Designing a nanobody against proteasome assembly chaperone 3

The target was proteasome assembly chaperone 3 from Cryptococcaceae.

Target sequence: MSSLLEESHPAQSVSNISATSKPPAPPPSPIRTYTLRRDICAVPTDLLIQTFDDRVLVIVTQSGKVGCLTQATLPQFTPLPTPPPPSQDLQQIPPHLQILSILPPPPPQTTLTPLLGSPPQQALHELYVSQIATLVWWALQTSGEARKGVVVGLALKREKGEGRADEDGEEEGLVEKERERYAGILDLVSQWPGSGE

Starting nanobody, numbered sequentially along the chain: QVQLVETGGGLVQAGGSLRLSCVASGGTSSIDAMGWFRQAPGKERDFVAGINVKDGTTYYQDSVKGRFTISRDNAKNTVYLQMNSLKPEDTAVYYCKADLLVDPGTGYYQAVWGRGTLVTVSS

All structures and binding effects here were predicted from computer models of the interface, not measured.

Following M34L/D99E, the complex showed impaired predicted binding. The mutations exchanged one hydrophobic side chain for another in CDR1 and lengthened an acidic one in CDR3. Neither this design nor the starting nanobody had a reliable pose, so contacts could not explain the difference. The start remained the baseline.

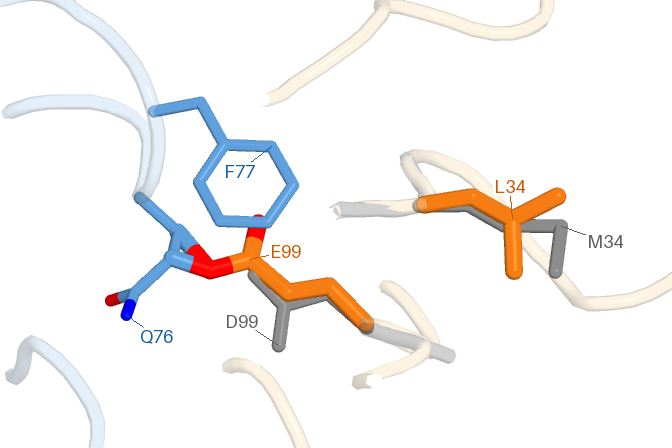
Binder mutations M34L/D99E with target Q76 and F77, the old binder overlaid on the new pose; in close-ups, old side chains are gray, new ones orange and target residues blue. In every panel, a dashed line is a polar contact in that particular model; only those that persist from model to model count as bonds in the text.

According to the prediction, Y109L made the binder worse at holding the target. It replaced an aromatic ring in CDR3 with a smaller aliphatic group. Placement on the target was still uncertain, leaving no structural explanation, and the mutation was dropped.

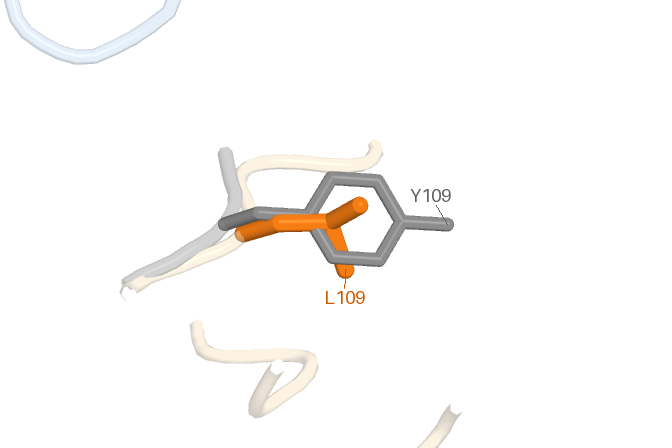
Binder mutation Y109L, the old binder overlaid on the new pose, with no target residue near enough to draw.

Had the binder taken on G35V/K97F, the expected result would have been a loss of binding. The pair added hydrophobic bulk in CDR1 and CDR3 and removed a positive charge. Again no dependable pose emerged, and the baseline stood.

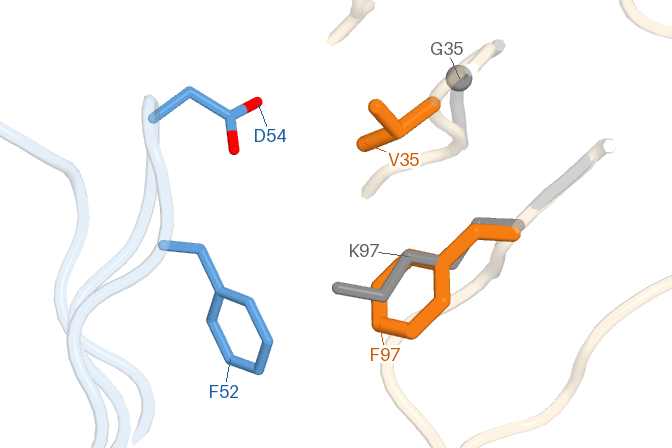
Binder mutations G35V/K97F with target F52 and D54, the old binder overlaid on the new pose.

K97R/Y108H left the nanobody a far stronger binder in the prediction. With these two CDR3 mutations, a well-defined pose appeared. Binder R97 packed against target F77 and hydrogen-bonded to the backbone of target E145, while binder H108 lay against target D53 and hydrogen-bonded to its backbone. Arginine's flat guanidinium group can both rest on a ring and donate hydrogen bonds, and histidine offers a compact polar ring. Either mutation or both may have mattered, and the pair became the baseline.

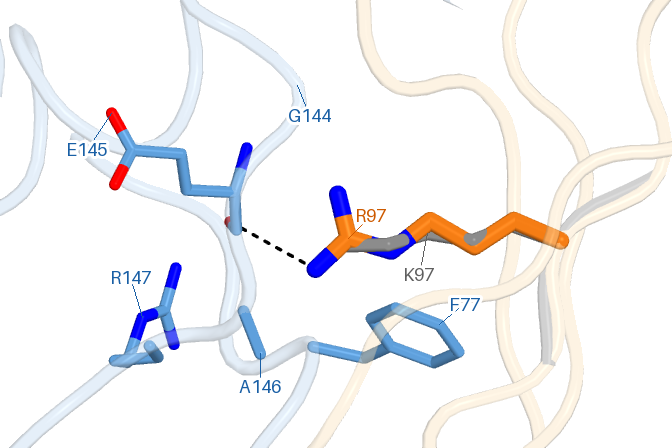
Binder mutation K97R with target F77 and G144 to R147, the old binder overlaid on the new pose.

Predicted affinity after Y59V/Y109Q was greatly reduced. In the baseline, binder Y59 in CDR2 had covered target F77, T78 and P79, and binder Y109 had rested on target Q76. With both rings gone, the pose became uncertain. Valine was probably too short to span three residues, though the glutamine may also have hurt. Both tyrosines stayed.

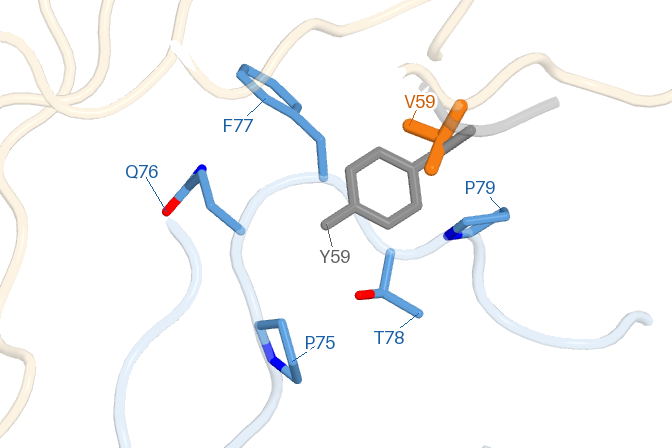
Binder mutation Y59V with target P75 to P79.

Following M34S/G50A, the modelled complex showed severely impaired binding. Binder M34 in CDR1 and G50 in CDR2 had only grazed target F77, yet the new design had no reliable pose. Such light contacts explained little. Serine may have weakened the nanobody's core, or alanine may have crowded F77. Neither was kept.

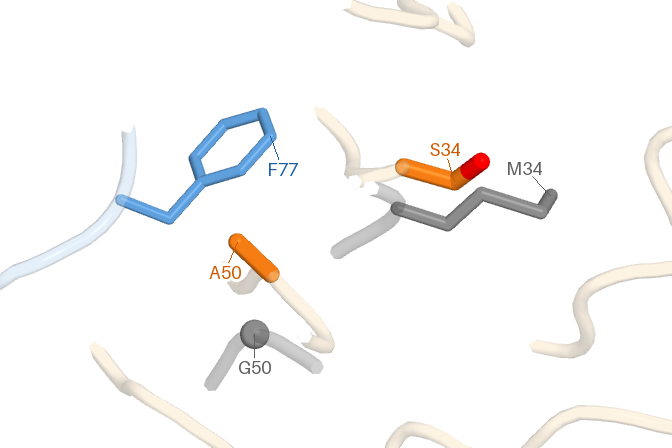
Binder mutations M34S/G50A with target F77.

According to the prediction, G50V/D99P made the binder much worse at holding the target. Binder G50 had brushed target F77 and binder D99 had packed against it, and the model could no longer settle on a placement. Valine added bulk near that ring, while proline restricted the CDR3 backbone. Either could have disturbed the fit, and the baseline was unchanged.

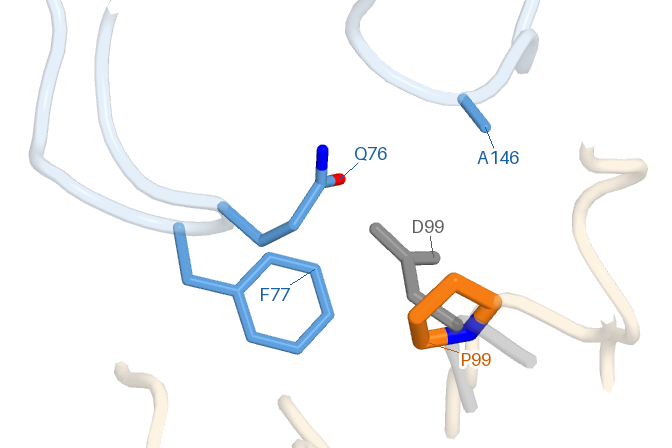
Binder mutation D99P with target Q76, F77 and A146, the variant overlaid on the earlier pose.

Had the binder taken on Y59H/R97L, the predicted result would have been a large loss of binding. Histidine offered less surface than binder Y59 had spread over target F77 to P79. Leucine's side chain could not make binder R97's hydrogen bond to the target E145 backbone. The pose was lost, with the blame unresolved, and the pair was discarded.

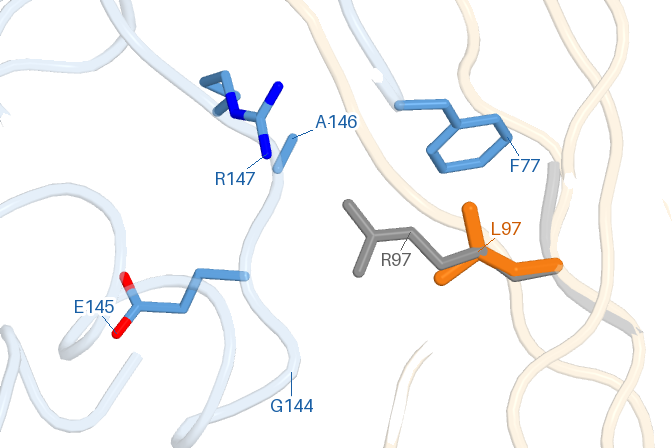
Binder mutation R97L with target F77 and G144 to R147, the variant overlaid on the earlier pose.

R97Q/Y109K left the nanobody a much weaker binder in the model, with no clear pose. Glutamine could still donate hydrogen bonds, but perhaps lacked the reach that let binder R97 touch both target F77 and E145. Lysine also removed the binder ring that had lain on target Q76. Neither mutation went forward.

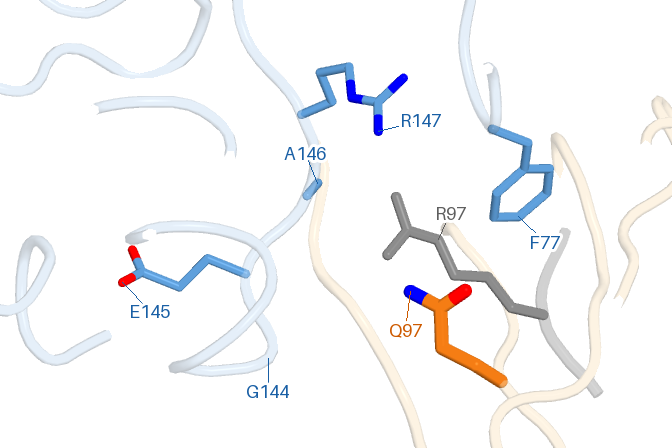
Binder mutation R97Q with target F77 and G144 to R147.

Computed affinity after Y109W was sharply reduced. Binder Y109 had packed on target Q76, and this mutation alone was enough to leave the pose in doubt. Aromatic character was therefore insufficient, and the larger indole may not have fitted. The baseline kept its tyrosine.

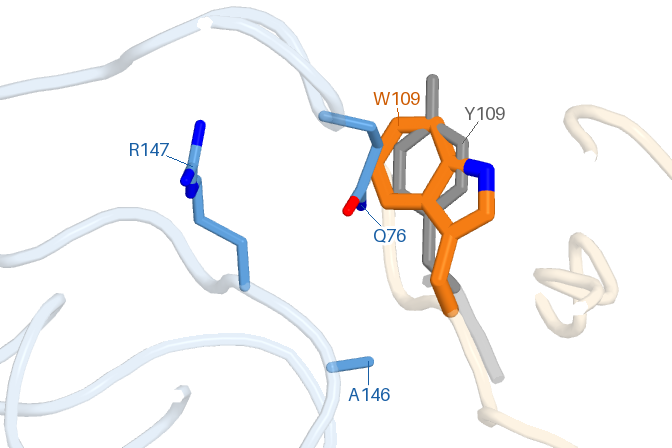
Binder mutation Y109W with target Q76, A146 and R147.

Following T106W, the complex showed impaired predicted binding, although a pose survived. Binder T106 in CDR3 had sat against target D54, whereas tryptophan only skimmed target D54 and R55. A bulky ring seemed poorly suited to this charged patch. A new contact between binder E44 and target T142 did not compensate, and threonine stayed.

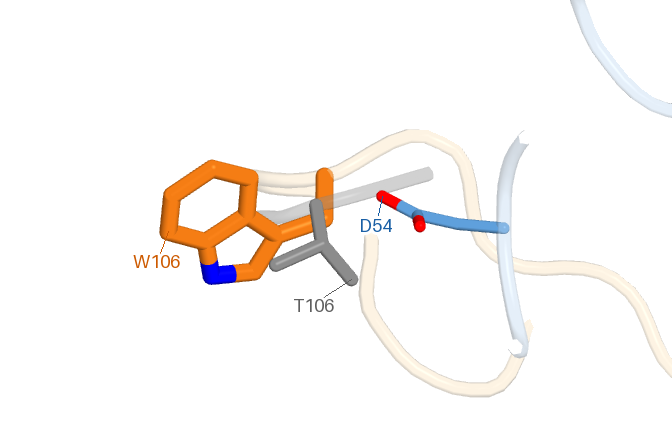
Binder mutation T106W with target D54.

According to the prediction, D99S/A111L made the binder far worse at holding the target. In CDR3, binder D99 had packed on target F77 and binder A111 on target A146, and afterwards no pose could be trusted. Serine gave up charge and reach, while leucine may have been too long for its place. Both were set aside.

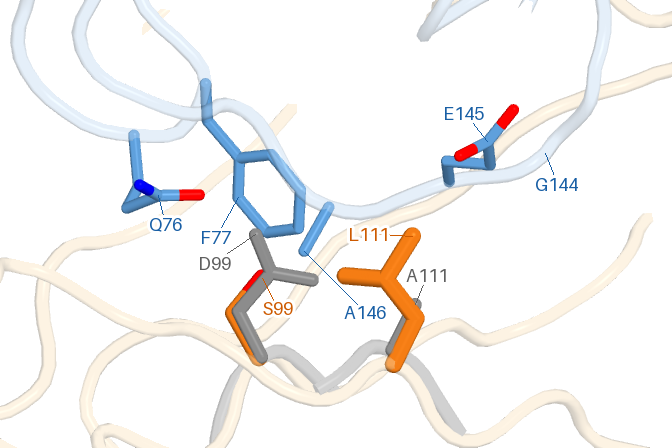
Binder mutations D99S/A111L with target Q76, F77 and G144 to A146, the variant overlaid on the earlier pose.

Had the binder taken on D32V, the expected result would have been a major loss of binding. Binder D32 in CDR1 had made no consistent contact with the target, so the contacts did not explain why the pose became unreliable. An effect on loop shape was one possibility. The aspartate was retained.

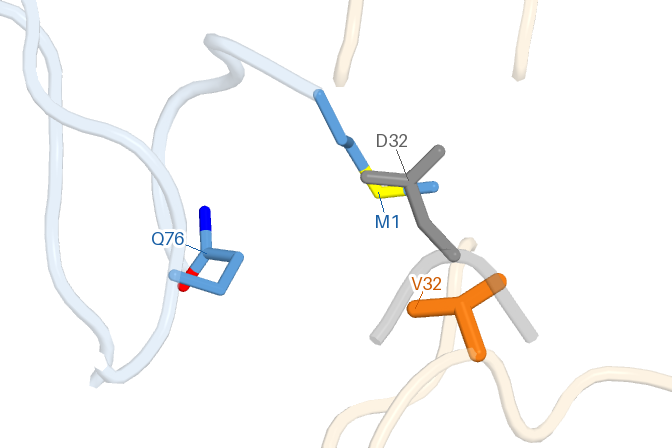
Binder mutation D32V with target M1 and Q76.

A111V left the nanobody a stronger predicted binder. Like alanine, binder V111 packed against target A146, and its two extra methyl groups plausibly filled the space better. The pose also shifted, bringing binder E44 onto target T142 and taking binder F47 off target P79, so the gain may not have been purely local. This design became the baseline.

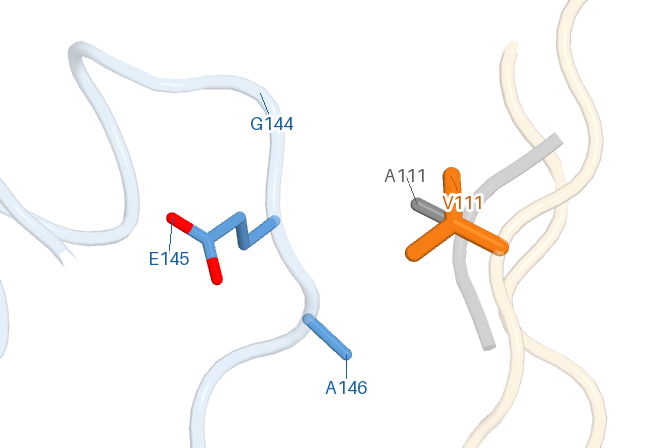
Binder mutation A111V with target G144 to A146.

Predicted affinity after D99E/V111P was greatly reduced. Binder D99 and V111 had rested on target F77 and A146, respectively, and the new design lacked a dependable pose. Glutamate kept the charge but added length, and proline removed a backbone hydrogen-bond donor. Their effects could not be separated, and the baseline held.

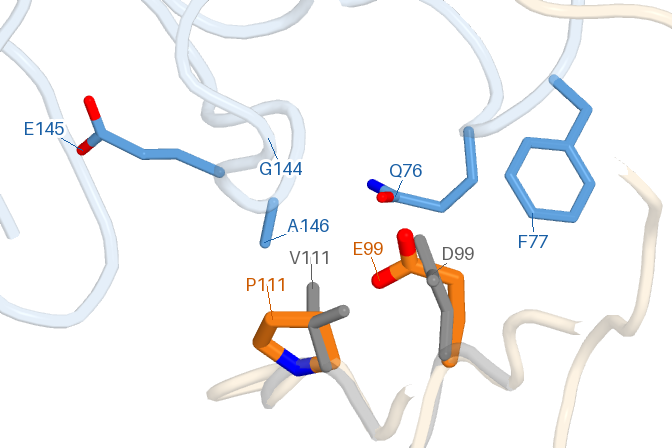
Binder mutations D99E/V111P with target Q76, F77 and G144 to A146, the variant overlaid on the earlier pose.

Following D99F, the modelled complex showed badly impaired binding. Since binder D99 had packed on target F77, a second aromatic ring might have seemed a natural partner, but the placement became uncertain. Together with the earlier paired mutations to glutamate, proline and serine, this suggested that aspartate's particular size and charge suited the position. It stayed.

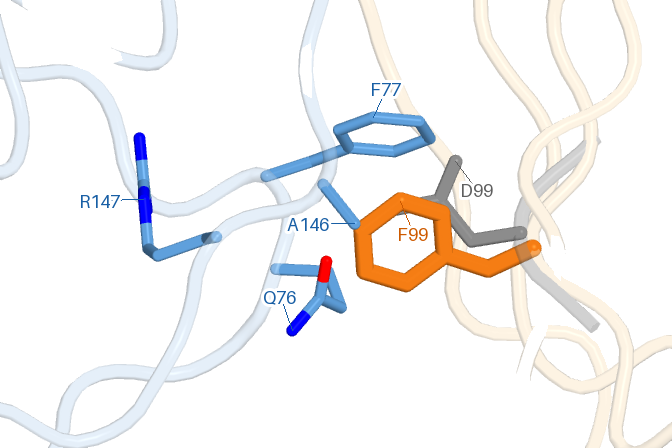
Binder mutation D99F with target Q76, F77, A146 and R147, the variant overlaid on the earlier pose.

According to the prediction, R97W/T106E made the binder much worse at holding the target. Binder R97 had packed on target F77, while binder T106 had touched target D54 and hydrogen-bonded through its backbone to target R55. No reliable pose remained. Tryptophan may have crowded F77, or glutamate may have been repelled by D54. The pair was dropped.

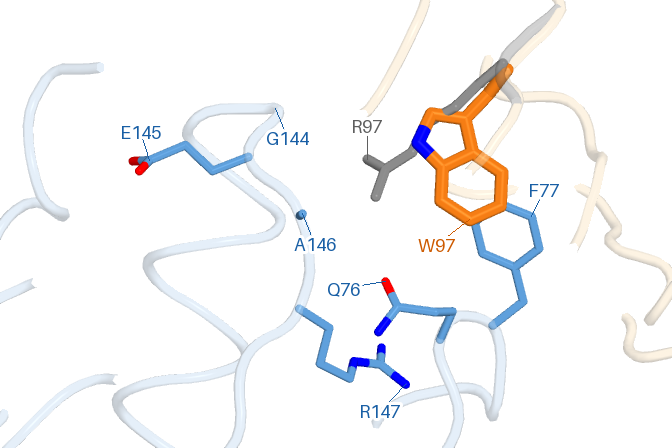
Binder mutation R97W with target Q76, F77 and G144 to R147, the variant overlaid on the earlier pose.

Had the binder taken on G107E/Y109L, the predicted result would have been an improvement in binding. In CDR3, binder G107 had only brushed target D54 and R55. Glutamate formed a salt bridge with R55, though it also approached the like charge of D54. Binder L109 traded tyrosine's packing on target Q76 for glancing contacts with target D53, Q76 and A146. Binder F47 regained target P79, while binder R97 and D99 stopped packing on target F77, and binder T106 on target D54. The salt bridge was an attractive explanation, but E107 was never tested alone, and leucine's earlier setback had come in a binder without a settled pose. Both mutations were kept.

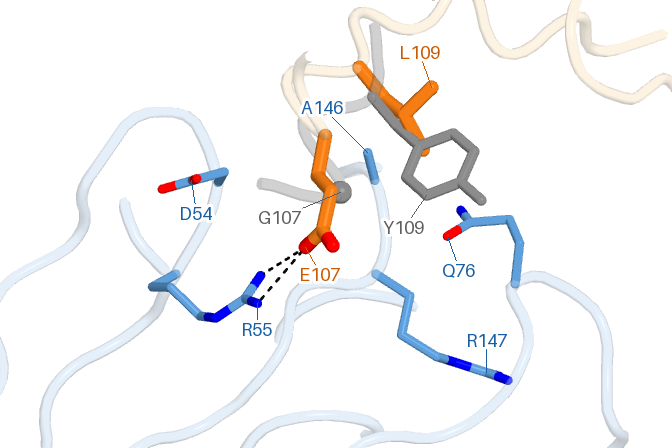
Binder mutations G107E/Y109L with target D54, R55, Q76, A146 and R147.

That design was the best overall. It carried K97R/G107E/Y108H/Y109L/A111V, had a well-defined modelled interface and was predicted to bind far better than the start.

Final sequence: QVQLVETGGGLVQAGGSLRLSCVASGGTSSIDAMGWFRQAPGKERDFVAGINVKDGTTYYQDSVKGRFTISRDNAKNTVYLQMNSLKPEDTAVYYCRADLLVDPGTEHLQVVWGRGTLVTVSS

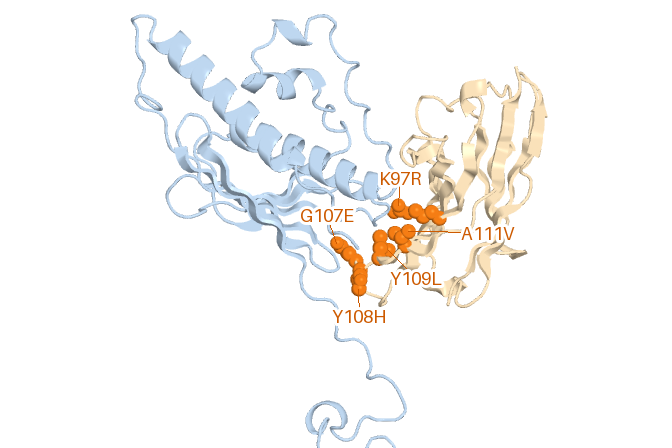
The whole final complex, with the target pale blue, the binder pale orange and side chains that differ from the start as orange spheres.

In the end, the predictions favored a binder that surrounded target F77 with hydrophobic side chains: A33, the framework residues F37 and F47, and Y59, whose broad ring also reached target P75, T78 and P79. Beside these, the short, acidic binder D99 hydrogen-bonded to target Q76. Along the target's G144 to A146 loop, the models favored a long hydrogen-bond donor at binder 97, a compact hydrophobic valine at 111 and framework W113 against G144. At the charged patch, they favored binder H108 against target D53 and an acidic 107 paired with target R55, although each arrived with a second mutation.

The predictions disfavored tryptophan at binder 106 or 109, phenylalanine at 99 and valine at 32, even though D32 had no steady contact. Designs that replaced Y59 or R97, enlarged G50, or put leucine or proline at 111 also fared poorly, but always with another mutation present, so those warnings were less certain.